The target was YdaS, the antitoxin of a YdaST toxin-antitoxin system from Hyphomicrobiales: MLRMTRAELHELVWSKPMTEIARLYGVRDQHVAQACDAHEIARPRPGHWQKVEHGKSVETAALDNKNHSPEAIIIIEPAVGRPGRLQWGDEDDAAKRRAA

The starting binder was a nanobody of 115 residues: EVQLVESGGGLVQAGESLRLSCAASGSTYSIIQMGWYRQPPGKQREGVAAINSDGETIYAESVKGRFAISKANAKNTVYLQMNSLRPEDTAVYYCKVTGILRSYWGQGTQVTVSS

Computed backbone of the complex, before any changes:
Amino acid sequence: MLRMTRAELHELVWSKPMTEIARLYGVRDQHVAQACDAHEIARPRPGHWQKVEHGKSVETAALDNKNHSPEAIIIIEPAVGRPGRLQWGDEDDAAKRRAA
Amino acid sequence: EVQLVESGGGLVQAGESLRLSCAASGSTYSIIQMGWYRQPPGKQREGVAAINSDGETIYAESVKGRFAISKANAKNTVYLQMNSLRPEDTAVYYCKVTGILRSYWGQGTQVTVSS
């Protein structure tokens, strides 16, 4: 199971496309979207990532905390039949990119 | 933010055992994977063992059958049991914790295996 705070899910969905999140974490993009909707987390609109890819100006929607705490815990089920995501670490921190 | 406290390193003779531990504190609910890496003298850092939130494990081929990774979920603590140690296991061992947004590294602990 994938566990994170509401604030972390907000940051995650605005950092990369839903399809990439699904692939990296072995979850269904439908379940990620459902978790966002259930916790009042705005998601990028269709076309957002095309704008990013082409260097266009984009805005991140703010996290509205009126009804839900940013510390609320969100659980997203793994996708059935997906392989585990165990790996040695792919240098997922850009500041720690390997020296060439 | 996640803070890591490593312990258990030291100097041992070949054939002996050591147990490393790494306790994570702070925002630990979003940890996806915990593991151990090592950097032998004059070599690049390499993966040793990792365990994910589902309890699945992976090991470097050179340590399979000798090392065992485990975790105490309630404590957010990962352990590396290192049995039948060899001089080539000499390295600085690093705990790595992979969160949903970023990864965290321990300070490293020296393990030295004399023949």

The site combined the target's strand residues L2, R3 and M4, its helical residues E8, E11, L12 and Y25, and a loop running from P83 to W88. Numbering is sequential along each chain, with no antibody scheme, and all mutations were in the binder's variable loops, the CDRs. Every structure, and every verdict on binding, came from computation rather than measurement.

We begin in CDR1, with Y29Q, S30H and Q33L. The starting design had no reliable placement on the target, so its residues had no contacts to report. Per the model, these mutations probably lowered affinity. The variant could not be placed either, leaving the loss unexplained, and the start remained the running best.

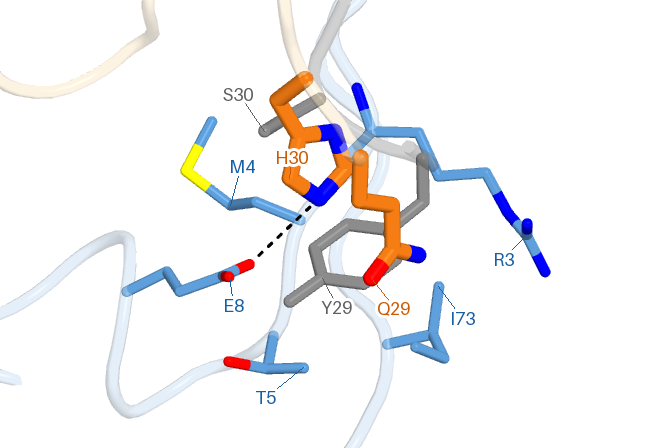
Y29Q and S30H, with old side chains gray, new ones orange, and target residues R3, M4, T5, E8 and I73 blue. These views use one predicted model apiece and draw its polar contacts as dashes; the description keeps to bonds found in a majority of the models.

Next, Y59F removed a hydroxyl from a CDR2 residue with no known partner. Assessed against the target, it gave no appreciable change in predicted affinity. The pose stayed uncertain, and the mutation was dropped.

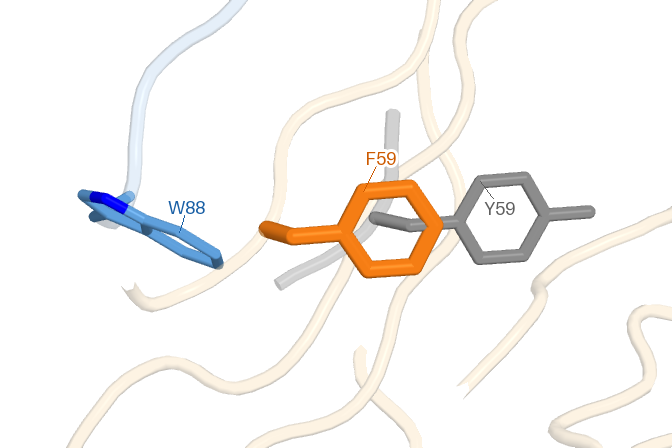
Y59F, shown with target W88.

In CDR3, S103F exchanged a small polar residue, likewise unplaced, for an aromatic one. The binder bearing it was predicted to perform like the running best. The ring brought no dependable pose and was not kept.

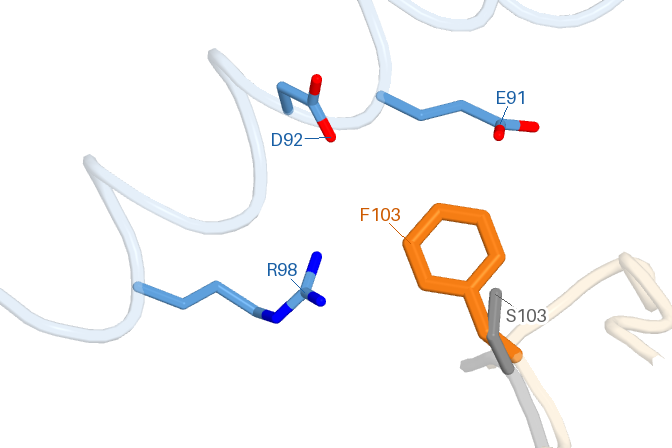
S103F, with target E91, D92 and R98.

Then came A50S and I58F in CDR2, with S103R in CDR3, all at positions without established contacts. The prediction flagged this set as roughly neutral for affinity. Placement remained unresolved, and the start stood.

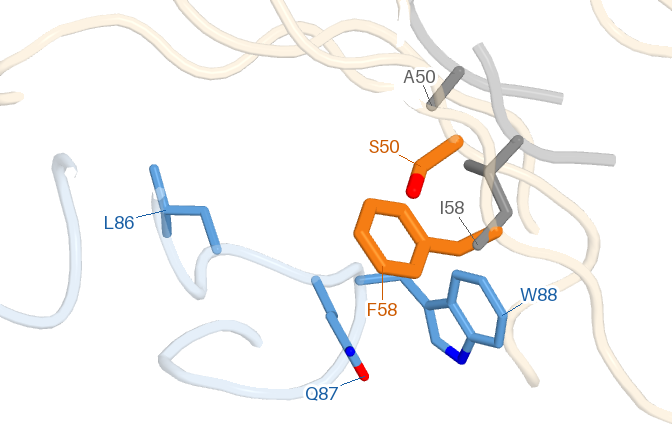
A50S and I58F, with target L86, Q87 and W88.

Q33A, E56V and L101H altered one residue in each CDR of that same unplaced binder. This variant came in as a computed regression from the running best. With no trustworthy pose, no cause could be assigned, and it was discarded.

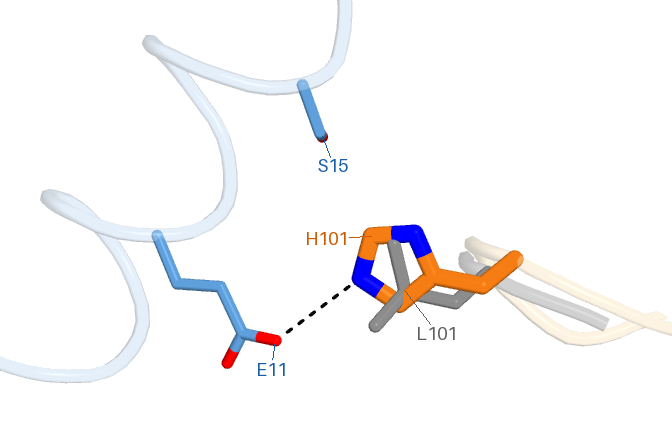
L101H, with target E11 and S15, the old binder overlaid on the new pose.

A50L enlarged a CDR2 alanine whose contacts were unknown. As for modelled binding, it was essentially unaffected. The leucine did settle against target L86, Q87 and W88, a plausible home for a hydrophobic side chain, but that yielded no clear advantage, and alanine stayed.

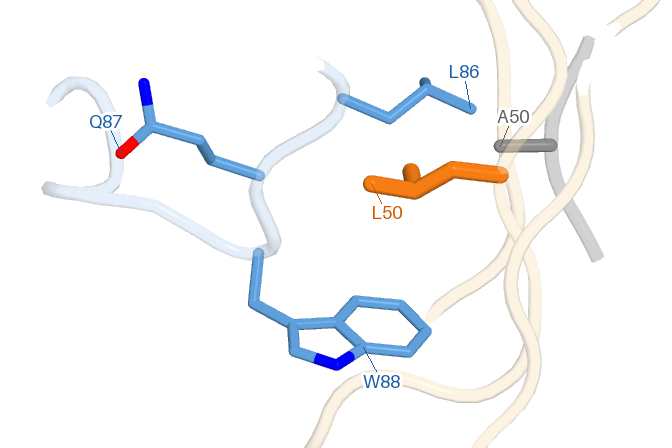
A50L, with target L86, Q87 and W88.

S30E, I58F and I100K put charges into CDR1 and CDR3 and a ring into CDR2, again with no earlier contacts to compare. According to the model, affinity probably fell. No credible pose emerged to say why, and none of them was retained.

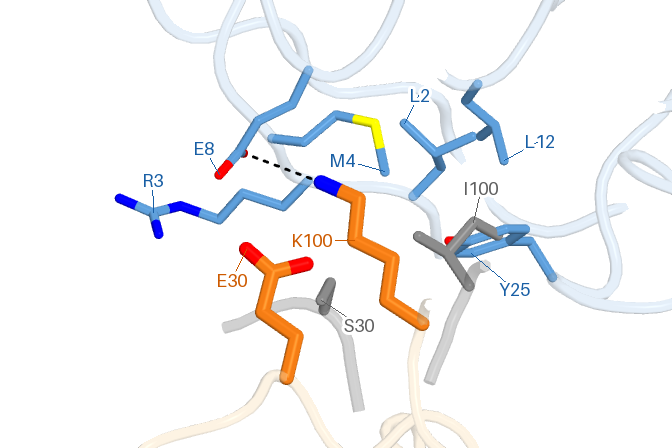
S30E and I100K, with target L2, R3, M4, E8, L12 and Y25.

S103N replaced the unplaced CDR3 serine with another polar residue. Against the target, predicted affinity was about the same. The asparagine made no consistent contact, suggesting a peripheral position, and it was left behind.

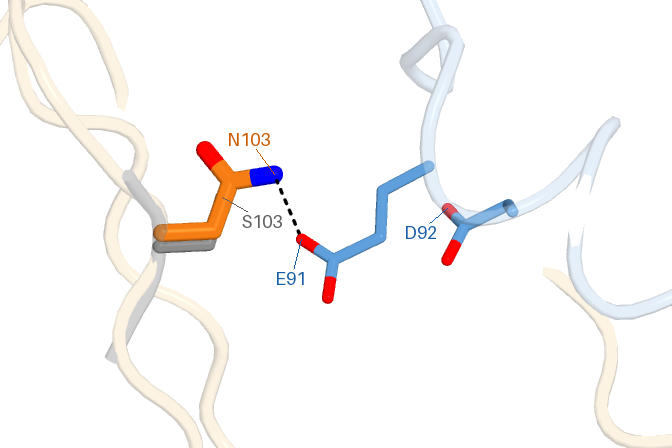
S103N, with target E91 and D92.

Back in CDR1, Y29D traded a bulky aromatic with no defined partners for a short acid. The binder bearing it far outperformed the running best in the prediction, and took its place. Yet D29 only grazed target E8, another acid, so its contacts did not explain the gain. Perhaps losing the tyrosine allowed the neighbouring loops to seat themselves.

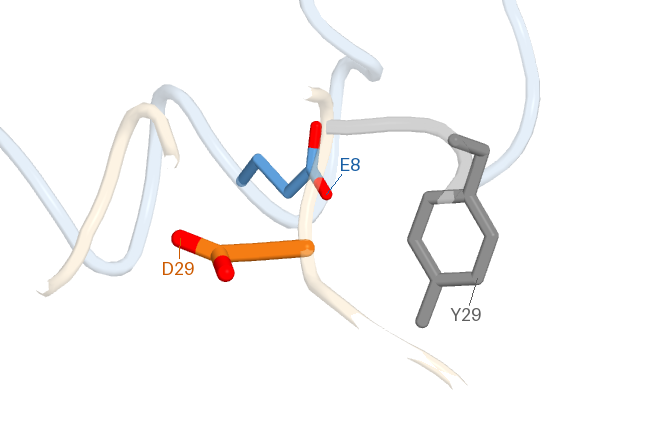
Y29D, with target E8, the old binder overlaid on the new pose.

On that background came I100L in CDR3. The isoleucine had nestled among target L2, M4, E8, L12 and Y25, its backbone hydrogen-bonded to Y25. The model flagged a large loss of affinity. The pose became unreliable, and the variant was rejected. Since the two residues are isomers, side-chain shape presumably mattered, at least in this setting.

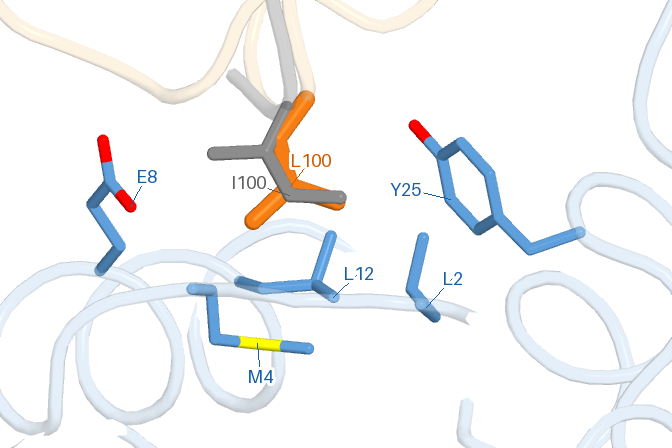
I100L, with target L2, M4, E8, L12 and Y25.

Next door, L101H replaced a leucine that had rested on target E11 and L12. The result was a steep predicted regression from the running best, so leucine stayed. The variant had no dependable placement. A polar ring was probably a poor substitute against the target's L12 and the hydrocarbon stem of its E11.

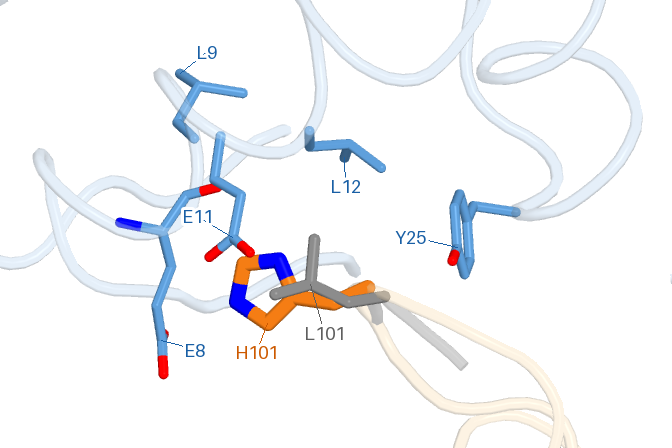
L101H, with target E8, L9, E11, L12 and Y25.

Now consider I32P, I58G and I100L together. In CDR1, I32 had touched target L2 and Y25; in CDR2, I58 had leaned on target W88; and I100 had occupied the patch around target M4 and Y25. Here, modelled binding improved, and this became the running best.

The pose shifted. P32 lay against target Y25, G58 only brushed L86 and W88, and L100 met M4 and Y25. Binder S30 lost its packing with target M4 and its hydrogen bonds to E8, while the backbone of binder T28 gained a hydrogen bond to target R3. Binder D29 reached target M4 but sat close to the like charge of E8. Notice that I100L had been costly alone. Its companions may have permitted an arrangement that accommodated leucine, though no single mutation could take the credit.

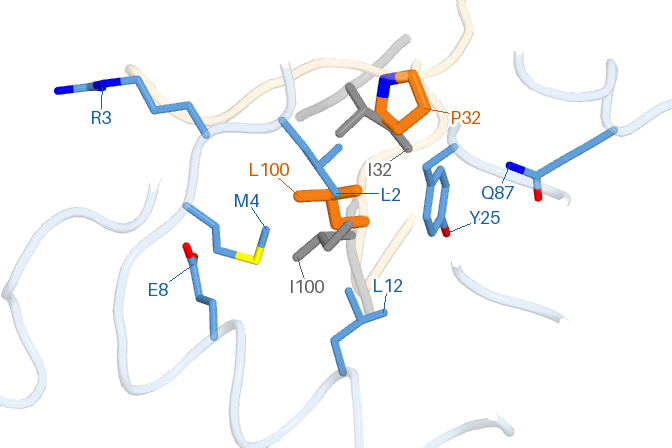
I32P and I100L, with target L2, R3, M4, E8, L12, Y25 and Q87.

Q33H, D54P and L101H followed. Binder Q33 had lain against target Q87 and hydrogen-bonded to its backbone. Binder D54 had touched P83 and bonded to the backbone of G84, while L101 had covered E8, E11 and L12. Per the model, affinity probably dropped sharply, and the variant was set aside. No reliable pose survived. L101H had already been damaging alone, so any further cost of disturbing those hydrogen bonds remained unknown.

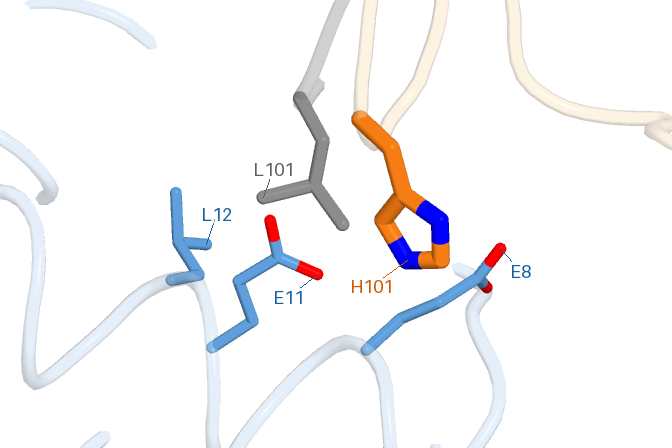
L101H, with target E8, E11 and L12, the variant overlaid on the earlier pose.

Another variant combined D29T, E56V and L100F. Binder D29 had sat on target M4 near E8, E56 in CDR2 had hydrogen-bonded to the backbone of target L86, and L100 had contacted M4 and Y25. Assessed against the target, it showed a gain in predicted affinity and became the running best.

T29 packed against target R3 and M4, V56 merely skimmed P83, G84 and L86, and F100 reached L2 as well as M4 and Y25. Binder A50 gained contact with target L86, while binder R102 lost its salt bridge to E11. Relief of charge repulsion and fuller hydrophobic packing were both plausible reasons, but neither was isolated.

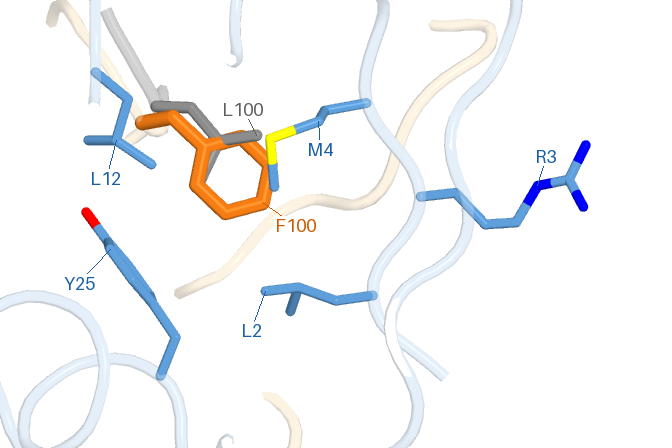
L100F, with target L2, R3, M4, L12 and Y25.

A50M, V56Y and L101R introduced larger side chains. A50 had fitted against target L86 and W88, V56 had lightly touched the same loop, and L101 had lain across E8, E11 and L12. The binder bearing them was predicted to fall far short of the running best and was not kept. Its placement was uncertain. Crowding at the loop, or a charge in place of leucine, may have been responsible.

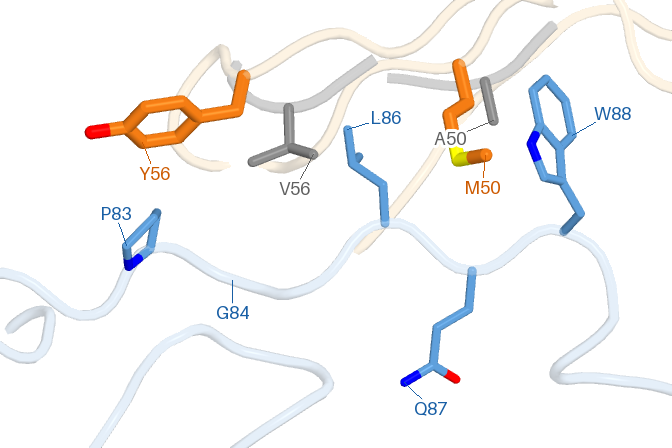
A50M and V56Y, with target P83, G84, L86, Q87 and W88.

T29K, L101E and R102Y rearranged the charges in CDR1 and CDR3. T29 had contacted target R3 and M4, L101 had held its place on the helix, and R102 had lacked a steady partner. The calculation flagged a large affinity loss, leaving the running best unchanged. There was no convincing pose to inspect, but lysine near target R3 and glutamate near target E8 and E11 could both have been repelled.

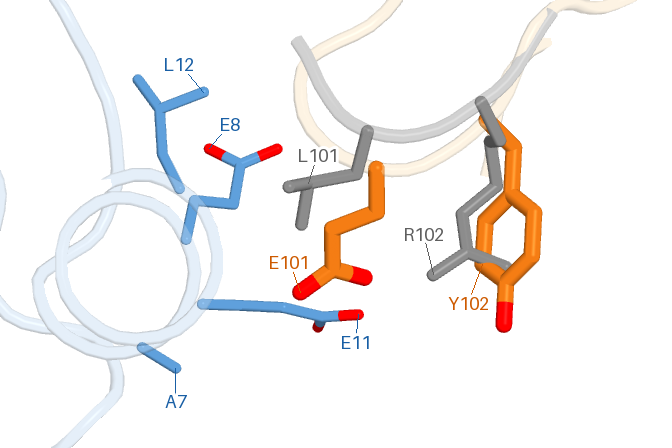
L101E and R102Y, with target A7, E8, E11 and L12, the variant overlaid on the earlier pose.

The best design overall carried Y29T, I32P, E56V, I58G and I100F, had a confidently modelled interface, and was predicted to bind far better than the start: EVQLVESGGGLVQAGESLRLSCAASGSTTSIPQMGWYRQPPGKQREGVAAINSDGVTGYAESVKGRFAISKANAKNTVYLQMNSLRPEDTAVYYCKVTGFLRSYWGQGTQVTVSS

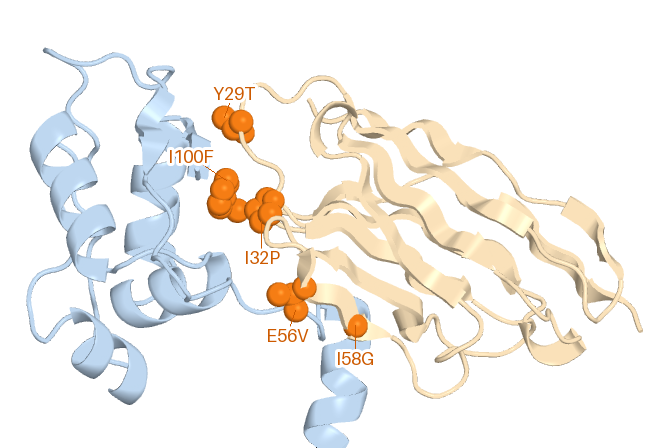
The final complex, with the target pale blue, the binder pale orange, and side chains that differ from the start as orange spheres.

So what did this target want? In CDR3, the predictions favored hydrophobic side chains: F100 against target L2, M4 and Y25, and L101 against E8, E11 and L12. The preferred shape at position 100 depended on the surrounding design. In CDR1, they favored a compact residue at 29, ultimately a neutral threonine on target R3 and M4, with S30 hydrogen-bonding to the backbone of R3 and P32 resting on Y25. Along the target's loop, the favored design used polar Q33 to bond to the backbone of Q87, polar N52 and D54 to bond to that of G84, and small A50 to pack against L86 and W88.

The predictions argued against the original tyrosine at 29 and, most consistently, against polar or charged replacements for L101. Even the variant with arginine there fared poorly despite the nearby acids, although only histidine was tested alone. The modelled interface rested mainly on close nonpolar packing and hydrogen bonds to the target's backbone.